# Fitting an antibody to a charged surface on a RidA family protein

This site on a RidA family protein from Pseudomonadota posed a problem of mixed charge. Its helices and loops set arginines close to glutamates, among asparagines and small side chains. Covering such groups strips away their water, a cost that a binder has to repay with well-placed polar partners and close packing.

Target sequence: MSTVVRGGDFLFVRGLTAVDPQSGERVRGTTASETRQILTHLKQLLEAAGSSLERVVKVNVWLHSMLEAPNMNEVYARFFSDPPPARTVCGARLPDGVKVIIECTALA

Starting antibody Fv: VH: QVQLQESGPGLVAPSQSLSITCTVSGFSLTRAFINWVRQPPGKGLEWLGMIGNGDYTSYNSALKSRLSISKDNSKSQVFLKMNSLHTDDTARYYCARFPTRPKSYWGQGTTVTVSS VL: DIVLTQSPASLSASVGETVTITCRASGNVFDMLAWYQQKQGKSPQLLVYYADELADGVPSRFSGSGSGTQYSLKINSLQPDDFGSYYCQHDGDGPKTFGGGTKLEIK

Predicted structure:
């Protein structure tokens, strides 16, 4: 149930999927729209915990298909400045209809 | 300060090729996504294509057989090439970086006239 | 490619009026929709992104709304500086297509 956990000087954010902020229900979309919703939600979670996207040090991205990496990257580049955090991107079999999962580690 | 500036030939004959250079500053081109858009005189905006991370390219479906986008990260330059020009290709050509942390950045555009 | 149909193509209005411009998409764009203003002889400027988020420096009399295939830009209390052309744009997966534009003229 924990979405954000503090351990020492770091915040650990669980894998996020796209959700409607009003209902909290999972939202299906395109790779771009899921990435936007996830990263918007991540920004809000970090700010509520006293951190920010600029304090993120590691990101893991899981894609339903690595062929979709350009669609994710185009949106991702809108949220992180240079130099970006360390990042891993992998393809994986994701839950029904989910195209993107993103988790991160940030400084508290 | 983020800036994009287009440089093109001005006048080009039909059936020839168009080459336009977009020079960028204030950001690293390596992972950025740069788009090309044109606007014929008195008409609307038409997206042509983009280039991004890993030299990924995507093109307007109707024009892709005539378009090529490339870049040189070390020179901070993006290149648009369009072959087999028609007079209908007369337009102002823009390079742009679409929404980046609630802003977009556009060059001022360069006018290309296709005429004999 | 997503096709965006803007309406109206042109519109005349007086300073102080409220106007609404619509953008219909040929398929669900999942709020990946932007609005641009373009003044004569100038580059386009972003007004709204992700359907309803105002860009930096845009007055609050501008607002975006909509979902799915139907989106709108509303301009309250028109000012002289608001006259020009307006474009919607799909900026999600695939080609970043623009609508046909709406020219807003002073009555």
């Amino acid at each position: 149930m924990s979405t954000v956990v503090r351990g020492g000087d770091f915040l650990f954010v669980r894998g996020l999927t796209a959700v409607d902020p009003q209902s909290g229900e999972r939202v299906r979309g395109t790779t771009a729209s899921e990435t936007r919703q996830i990263l918007t939600h991540l920004k809000q979670l970090l700010e509520a915990a006293g951190s920010s996207l600029e304090r993120v040090v590691k990101v893991n991205v899981w894609l339903h298909s690595m062929l979709e990496a350009p669609n994710m990257n185009e949106v991702y580049a809108r949220f992180f400045s240079d130099p970006p955090p360390a990042r891993t991107v992998c393809g994986a079999r994701l839950p029904d209809g989910v195209k993107v999962i993103i988790e991160c580690t940030a400084l508290a | 300060q983020v800036q994009l500036q287009e440089s093109g030939p001005g006048l080009v004959a039909p059936s020839q090729s168009l080459s336009i250079t977009c020079t960028v500053s204030g950001f690293s081109l390596t992972r950025a996504f740069i788009n090309w858009v044109r606007q014929p005189p008195g008409k609307g905006l038409e997206w042509l294509g983009m280039i991004g991370n890993g030299d990924y390219t995507s093109y307007n479906s109707a024009l892709k057989s005539r378009l090529s986008i490339s870049k040189d990260n070390s020179k901070s330059q993006v290149f648009l090439k369009m072959n087999s020009l028609h007079t209908d290709d007369t337009a102002r050509y823009y390079c742009a970086r679409f929404p980046t942390r609630p802003k977009s950045y556009w060059g001022q555009g360069t006018t290309v006239t296709v005429s004999s | 490619d997503i096709v965006l149909t803007q309406s109206p193509a042109s519109l005349s209005a007086s300073v102080g009026e409220t106007v609404t411009i619509t953008c219909r998409a040929s398929g669900n764009v999942f709020d990946m929709l932007a609005w641009y203003q373009q003044k004569q002889g100038k580059s386009p400027q972003l007004l709204v992104y992700y359907a309803d988020e105002l860009a930096d420096g845009v007055p609050s009399r501008f607002s975006g709304s909509g979902s799915g295939t139907q989106y709108s830009l509303k301009i309250n209390s028109l000012q002289p500086d608001d006259f020009g052309s307006y474009y919607c744009q799909h900026d999600g997966d695939g080609p970043k297509t623009f609508g046909g534009g709406t020219k807003l003229e002073i009555k």

All structures and outcomes here came from computational prediction, and real binding may differ. Numbering is sequential along each chain, with no antibody scheme applied. Each step made one or two swaps in the parent, the best design up to that point.

## Step 1: Light-chain Met32Trp

Compared with the parent, light-chain Met32Trp was predicted to reduce affinity sharply. The CDR-L1 methionine had rested against the target helix at Ala32, Ser33 and Arg36, whereas the tryptophan variant could not be placed reliably. A flexible methionine could probably follow a surface that left no room for a rigid indole.

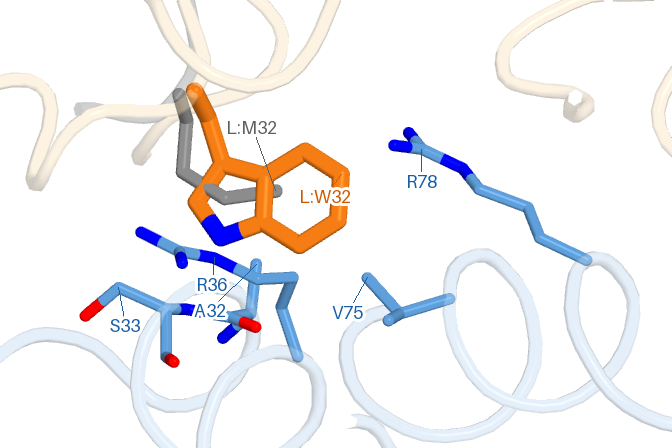
Light-chain Met32Trp is laid onto the parent's pose, with the old side chain gray, the new one orange and target residues, including Ala32, Ser33 and Arg36, blue. These views use one predicted model apiece and draw its polar contacts as dashes; a bond that most other predictions lack is treated as absent in the text.

## Step 2: Light-chain Gly94Ala

Light-chain Gly94Ala improved predicted affinity and was carried forward. The CDR-L3 glycine had only grazed target Asn71, while alanine hydrogen-bonded to it through the backbone. Since a methyl group restricts backbone freedom, it may have settled the loop into a suitable shape. The gain came although light-chain Asp93 lost its packing on target Thr30 and light-chain Asp91 drew near the like charge of target Glu74.

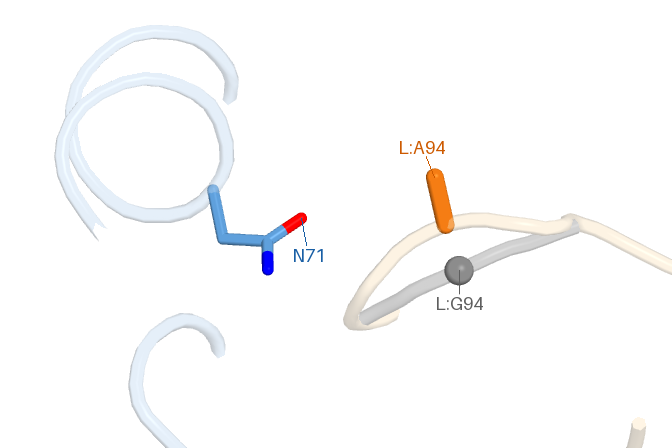
Light-chain Gly94Ala is shown beside target Asn71.

## Step 3: Heavy-chain Phe33His / light-chain Asp93Trp

With heavy-chain Phe33His/light-chain Asp93Trp, binding was expected to be far poorer. The phenylalanine had covered target Asn73 and Glu74, and the aspartate had touched target Asn71 and hydrogen-bonded to the backbone of target Ala32. No trustworthy pose emerged for the variant. Either the more polar histidine or the bulky tryptophan could have been responsible.

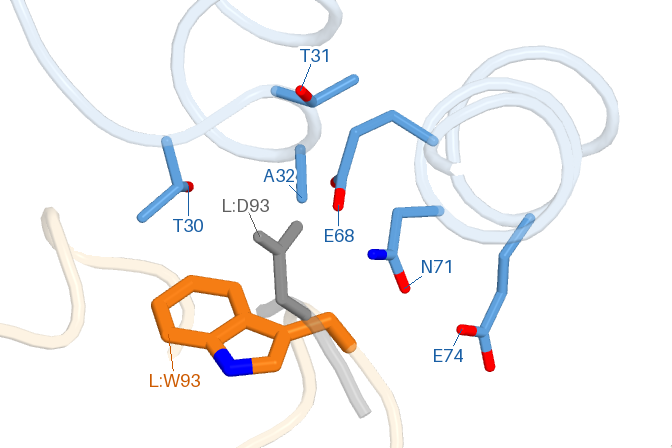
Light-chain Asp93Trp is shown with target Thr30, Ala32, Glu68 and Asn71.

## Step 4: Light-chain Asp93Asn/Lys96His

Light-chain Asp93Asn/Lys96His lowered the computed affinity. Asparagine kept the bond to the backbone of target Ala32 and turned a like-charge approach to target Glu68 into a hydrogen bond. Histidine packed against target Glu74 and hydrogen-bonded to it, but the lysine's salt bridge to that residue was gone. Losing the ion pair plausibly outweighed the new contacts, though neither swap was tested alone.

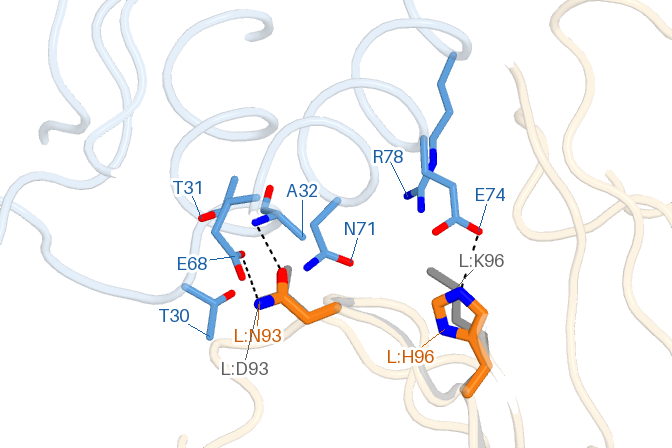
Light-chain Asp93Asn/Lys96His is shown with target Ala32, Glu68, Asn71, Glu74 and Arg78.

## Step 5: Heavy-chain Pro99Gln / light-chain Phe30Tyr

The binder with heavy-chain Pro99Gln/light-chain Phe30Tyr was predicted to outbind the parent, and it became the new parent. The contacts did not explain why. Glutamine, like proline, only brushed target Arg78, and tyrosine lay across target Gly29, Thr30 and Ser33 as phenylalanine had. A freer CDR-H3 or a hydroxyl beside this polar stretch might have helped.

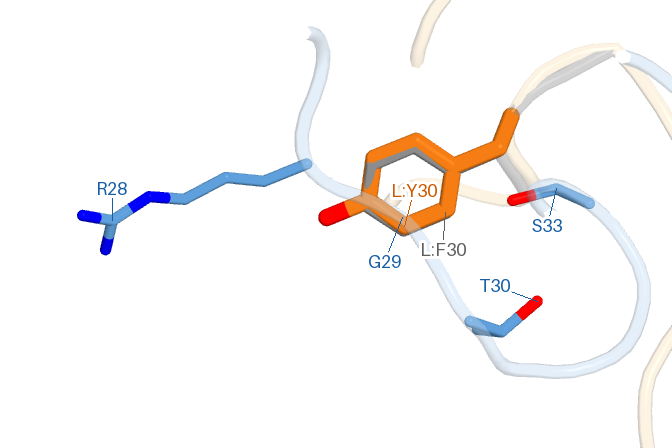
Light-chain Phe30Tyr is shown with target Arg28, Gly29, Thr30 and Ser33.

## Step 6: Light-chain Ala94Val

All told, the light-chain Ala94Val variant was modelled to bind more weakly, so alanine stayed. The backbone bond to target Asn71 survived, and packing even appeared between heavy-chain Phe33 and target Ala77, and between light-chain Lys96 and target Glu74. With no lost contact to blame, one possibility was that the branched valine strained CDR-L3.

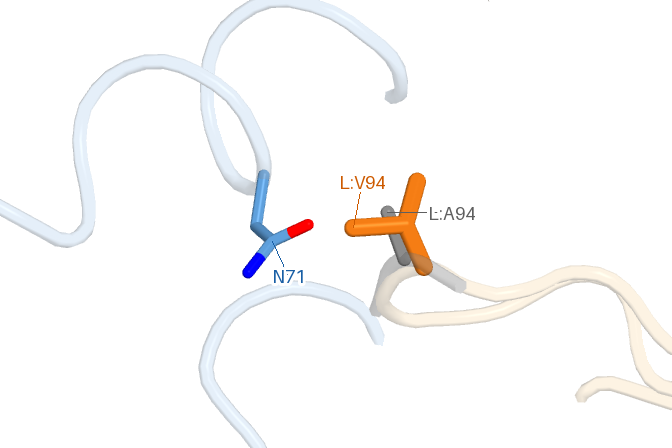
Light-chain Ala94Val is shown beside target Asn71.

## Step 7: Heavy-chain Arg101Lys

Heavy-chain Arg101Lys was predicted to roughly preserve affinity, and the parent was retained. The CDR-H3 arginine had formed a salt bridge with target Glu54, while lysine instead lay near the positive charge of target Lys43. That such an unfavorable exchange mattered so little suggested that both contacts were loose or well solvated.

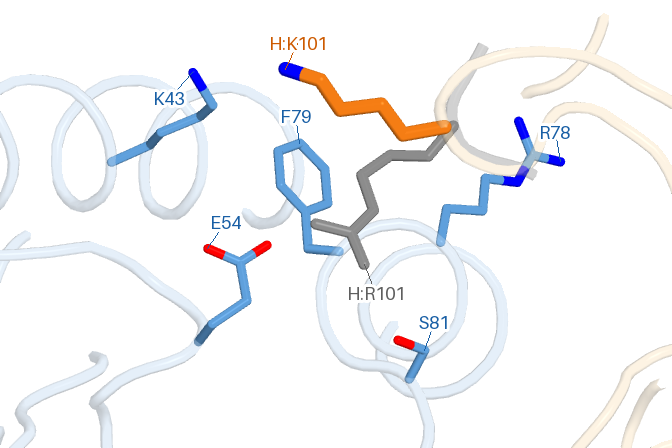
Heavy-chain Arg101Lys is shown with target Lys43, Glu54 and Arg78.

## Step 8: Heavy-chain Thr100Ala/Arg101Lys

Heavy-chain Thr100Ala/Arg101Lys left predicted affinity about where it was and was not kept. Neither threonine nor alanine held a lasting contact with the target, and lysine again gave up the bridge to target Glu54, this time finding no regular partner. In this parent, these CDR-H3 side chains seemed to contribute little.

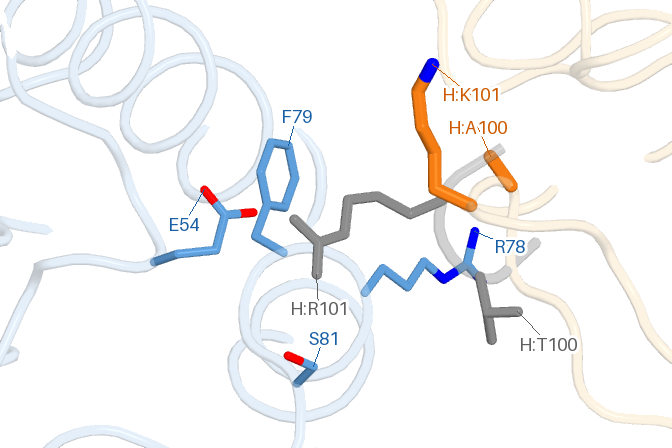
Heavy-chain Thr100Ala/Arg101Lys is shown with target Glu54, Arg78, Phe79 and Ser81.

## Step 9: Light-chain Glu53Asp

With light-chain Glu53Asp, binding was expected to be comparable, and glutamate stayed. This CDR-L2 residue had only skimmed target Arg36, and the shorter aspartate made no consistent contact. The swap kept the charge and removed a marginal interaction, so presumably there was little to lose.

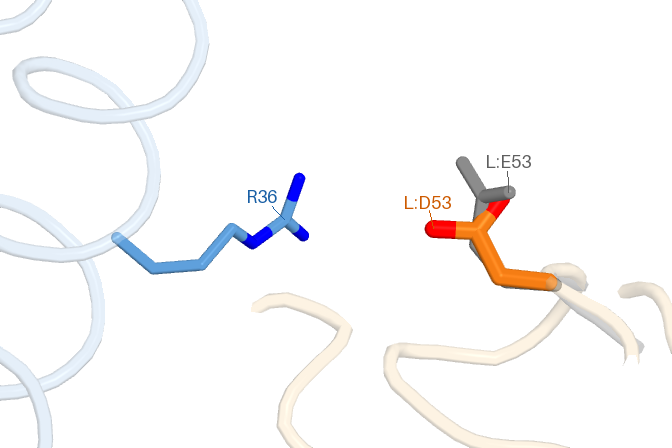
Light-chain Glu53Asp is shown with target Arg36.

## Step 10: Heavy-chain Phe33Tyr / light-chain Asp91Asn

Heavy-chain Phe33Tyr/light-chain Asp91Asn lowered the computed affinity greatly. Tyrosine still covered target Asn73 and Glu74, and added packing against target Pro70 and a hydrogen bond to its backbone. Asparagine lost the aspartate's salt bridge to target Arg78 and merely grazed target Glu74. The missing charge looked the likelier cause, but a cost of burying the tyrosine hydroxyl could not be excluded.

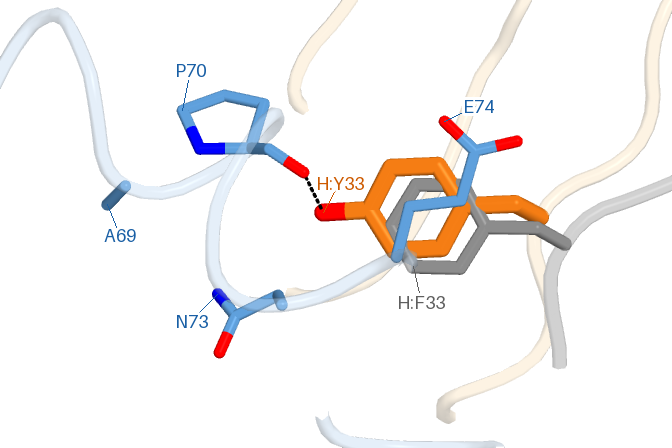
Heavy-chain Phe33Tyr is shown with target Pro70, Asn73 and Glu74.

## Step 11: Heavy-chain Arg31Ser/Pro102Gly

The binder with heavy-chain Arg31Ser/Pro102Gly was predicted to outbind the parent, and both swaps were carried forward. Serine gave up the arginine's salt bridge to target Asp82 and packing on target Pro84, leaving a faint touch on target Ala77. Neither proline nor glycine engaged the target steadily.

The new contacts arose elsewhere. Heavy-chain Asn53 settled against target Asn73, heavy-chain Thr100 met target Arg78, and heavy-chain Arg101 hydrogen-bonded to that same arginine's backbone. Glycine may have let CDR-H3 relax toward the helix, or the smaller serine may have allowed a closer approach.

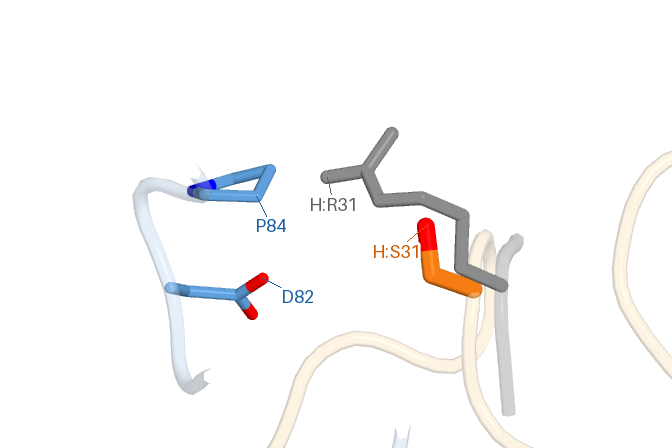
Heavy-chain Arg31Ser is shown with target Asp82 and Pro84.

## Step 12: Light-chain Ala94Ser

Overall, the light-chain Ala94Ser variant was modelled to bind much like the parent, which stayed in place. Serine retained the backbone bond to target Asn71, although light-chain Tyr30 slipped off target Arg28. Taken with glycine and valine, this suggested that the position favored a small, unbranched side chain, polar or not.

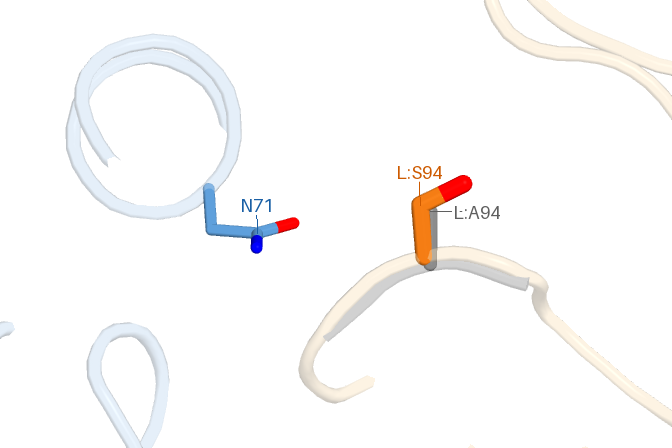
Light-chain Ala94Ser is shown beside target Asn71.

## Step 13: Light-chain Asp31Ile/Lys96Ser

Relative to the parent, light-chain Asp31Ile/Lys96Ser was predicted to reduce affinity severely. The aspartate had made only glancing contact with target Arg36, while the lysine had paired with target Glu74. The variant's pose was too uncertain to interpret. Removing the lysine's charge would fit step 4, though replacing an acid with a hydrophobic group near an arginine could also have hurt.

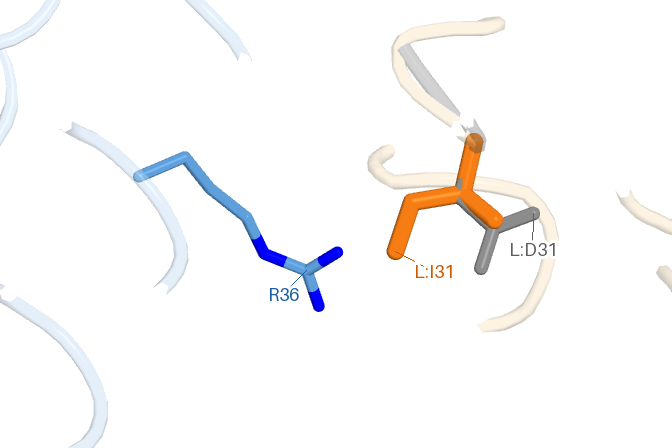
Light-chain Asp31Ile is laid onto the parent's pose beside target Arg36.

## Step 14: Heavy-chain Tyr56Glu / light-chain Asp91Gln

Heavy-chain Tyr56Glu/light-chain Asp91Gln weakened predicted affinity. In CDR-H2, glutamate kept the tyrosine's contact with target Pro70 and added a hydrogen bond to target Asn73. Glutamine preserved the backbone bond to target Arg78 but lost the salt bridge. Other contacts shifted, with heavy-chain Thr100 replacing heavy-chain Arg101 at the backbone of target Arg78. As in step 10, suspicion fell on the neutralized acid, but the loss of the aromatic ring clouded the comparison.

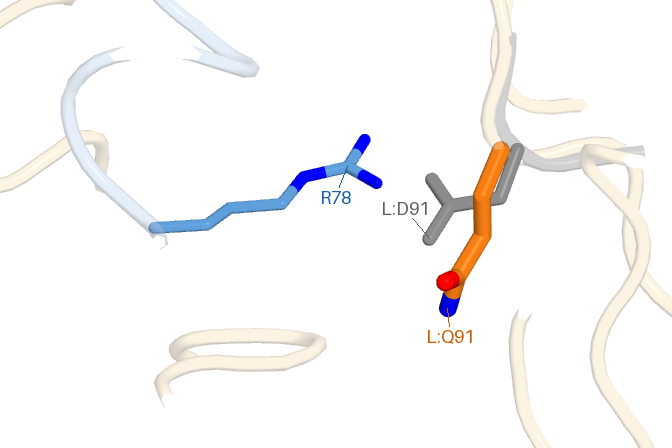
Light-chain Asp91Gln is shown with target Arg78.

## Step 15: Light-chain Tyr50Gln

With light-chain Tyr50Gln, binding was expected to be poorer. The CDR-L2 tyrosine had engaged both target Arg36, by packing, and target Arg78, by a hydrogen bond. Glutamine kept only the packing. Despite new hydrogen bonds elsewhere, light-chain Glu53 lost the salt bridge it made to target Arg36 in this parent, and heavy-chain Arg101 released the backbone of target Arg78. The ring probably helped to position both target arginines for their other partners.

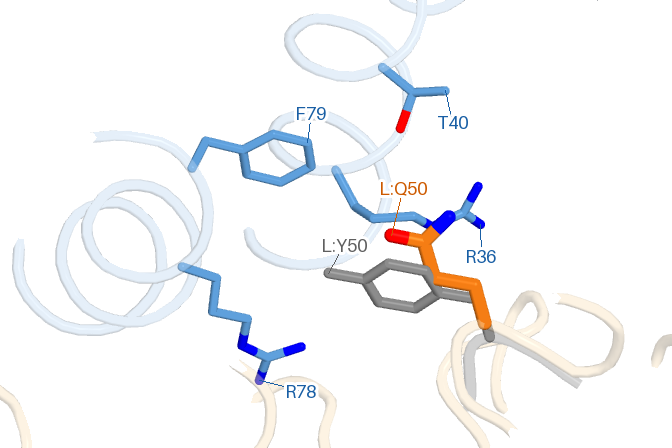
Light-chain Tyr50Gln is shown with target Arg36, Thr40, Arg78 and Phe79.

## Step 16: Heavy-chain Ser28Leu/Phe33Asn

Heavy-chain Ser28Leu/Phe33Asn lowered the computed affinity. Leucine leaned on target Asp82, which serine had scarcely reached. Asparagine still touched target Glu74 and bonded to its backbone, but gave up the phenylalanine's packing on target Asn73, a contact that heavy-chain Asn53 also lost. A small amide may have been a poor substitute for a broad ring on this helix, although the leucine's share was unresolved.

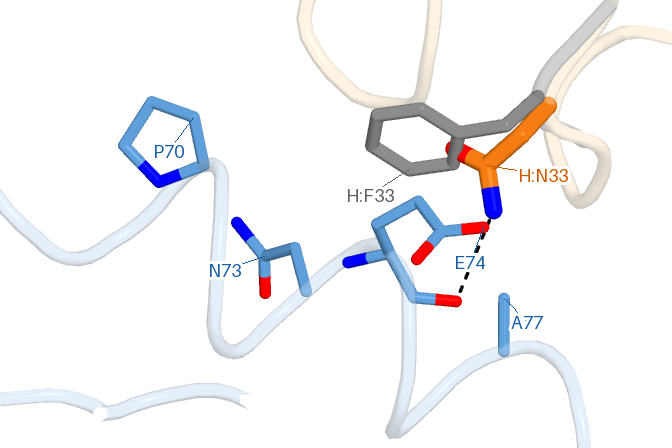
Heavy-chain Phe33Asn is shown with target Pro70, Asn73, Glu74 and Ala77.

## Step 17: Heavy-chain Ser31Arg / light-chain Asp91Glu

The binder with heavy-chain Ser31Arg/light-chain Asp91Glu was predicted to roughly match the parent and was not adopted. Arginine regained target Asp82 and Pro84, while heavy-chain Asn53 left target Asn73. Glutamate kept both the backbone bond and the salt bridge to target Arg78, without crowding target Glu74. Beside the two amides tried there, this suggested that charge mattered more than length, though the paired swaps might have offset each other.

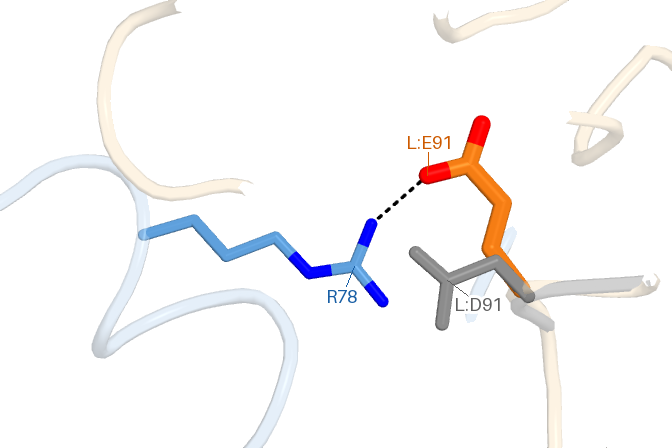
Light-chain Asp91Glu is shown with target Arg78.

## What the predictions favored

The best design came from step 11 and was predicted to bind far better than the start. It carried heavy-chain Arg31Ser/Pro99Gln/Pro102Gly and light-chain Phe30Tyr/Gly94Ala.

Final sequence: VH: QVQLQESGPGLVAPSQSLSITCTVSGFSLTSAFINWVRQPPGKGLEWLGMIGNGDYTSYNSALKSRLSISKDNSKSQVFLKMNSLHTDDTARYYCARFQTRGKSYWGQGTTVTVSS VL: DIVLTQSPASLSASVGETVTITCRASGNVYDMLAWYQQKQGKSPQLLVYYADELADGVPSRFSGSGSGTQYSLKINSLQPDDFGSYYCQHDGDAPKTFGGGTKLEIK

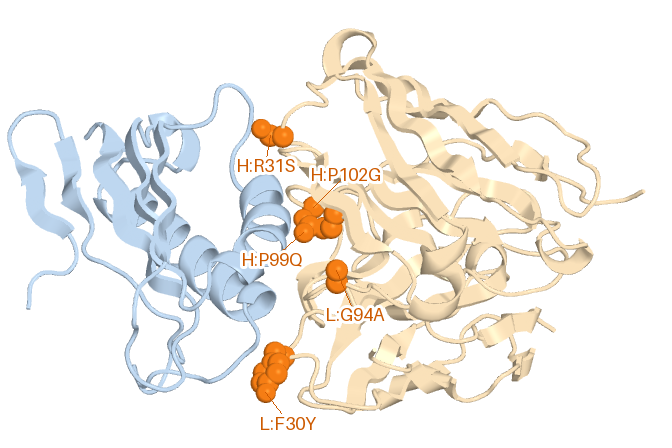
The final complex is shown with the target pale blue, the binder pale orange and the side chains that differ from the start as orange spheres.

The predictions favored opposite charges facing target Glu74 and Arg78, supplied by light-chain Lys96 and an acid at light-chain position 91. Every variant that neutralized either fared worse, though always with a second swap present. Around these pairs, they favored light-chain Tyr50 spanning target Arg36 and Arg78, the flexible light-chain Met32 against the target helix and, on evidence from paired swaps, heavy-chain Phe33 over target Asn73 and Glu74.

Loop shape also appeared to matter. Light-chain position 94 did best with alanine or serine, its backbone bonded to target Asn71, and both steps that removed a CDR-H3 proline improved predicted binding, although neither isolated that swap. The predictions argued against great bulk at light-chain position 32, branching at light-chain position 94, and trading the central salt bridges or aromatic rings for neutral polar groups, even where new hydrogen bonds appeared.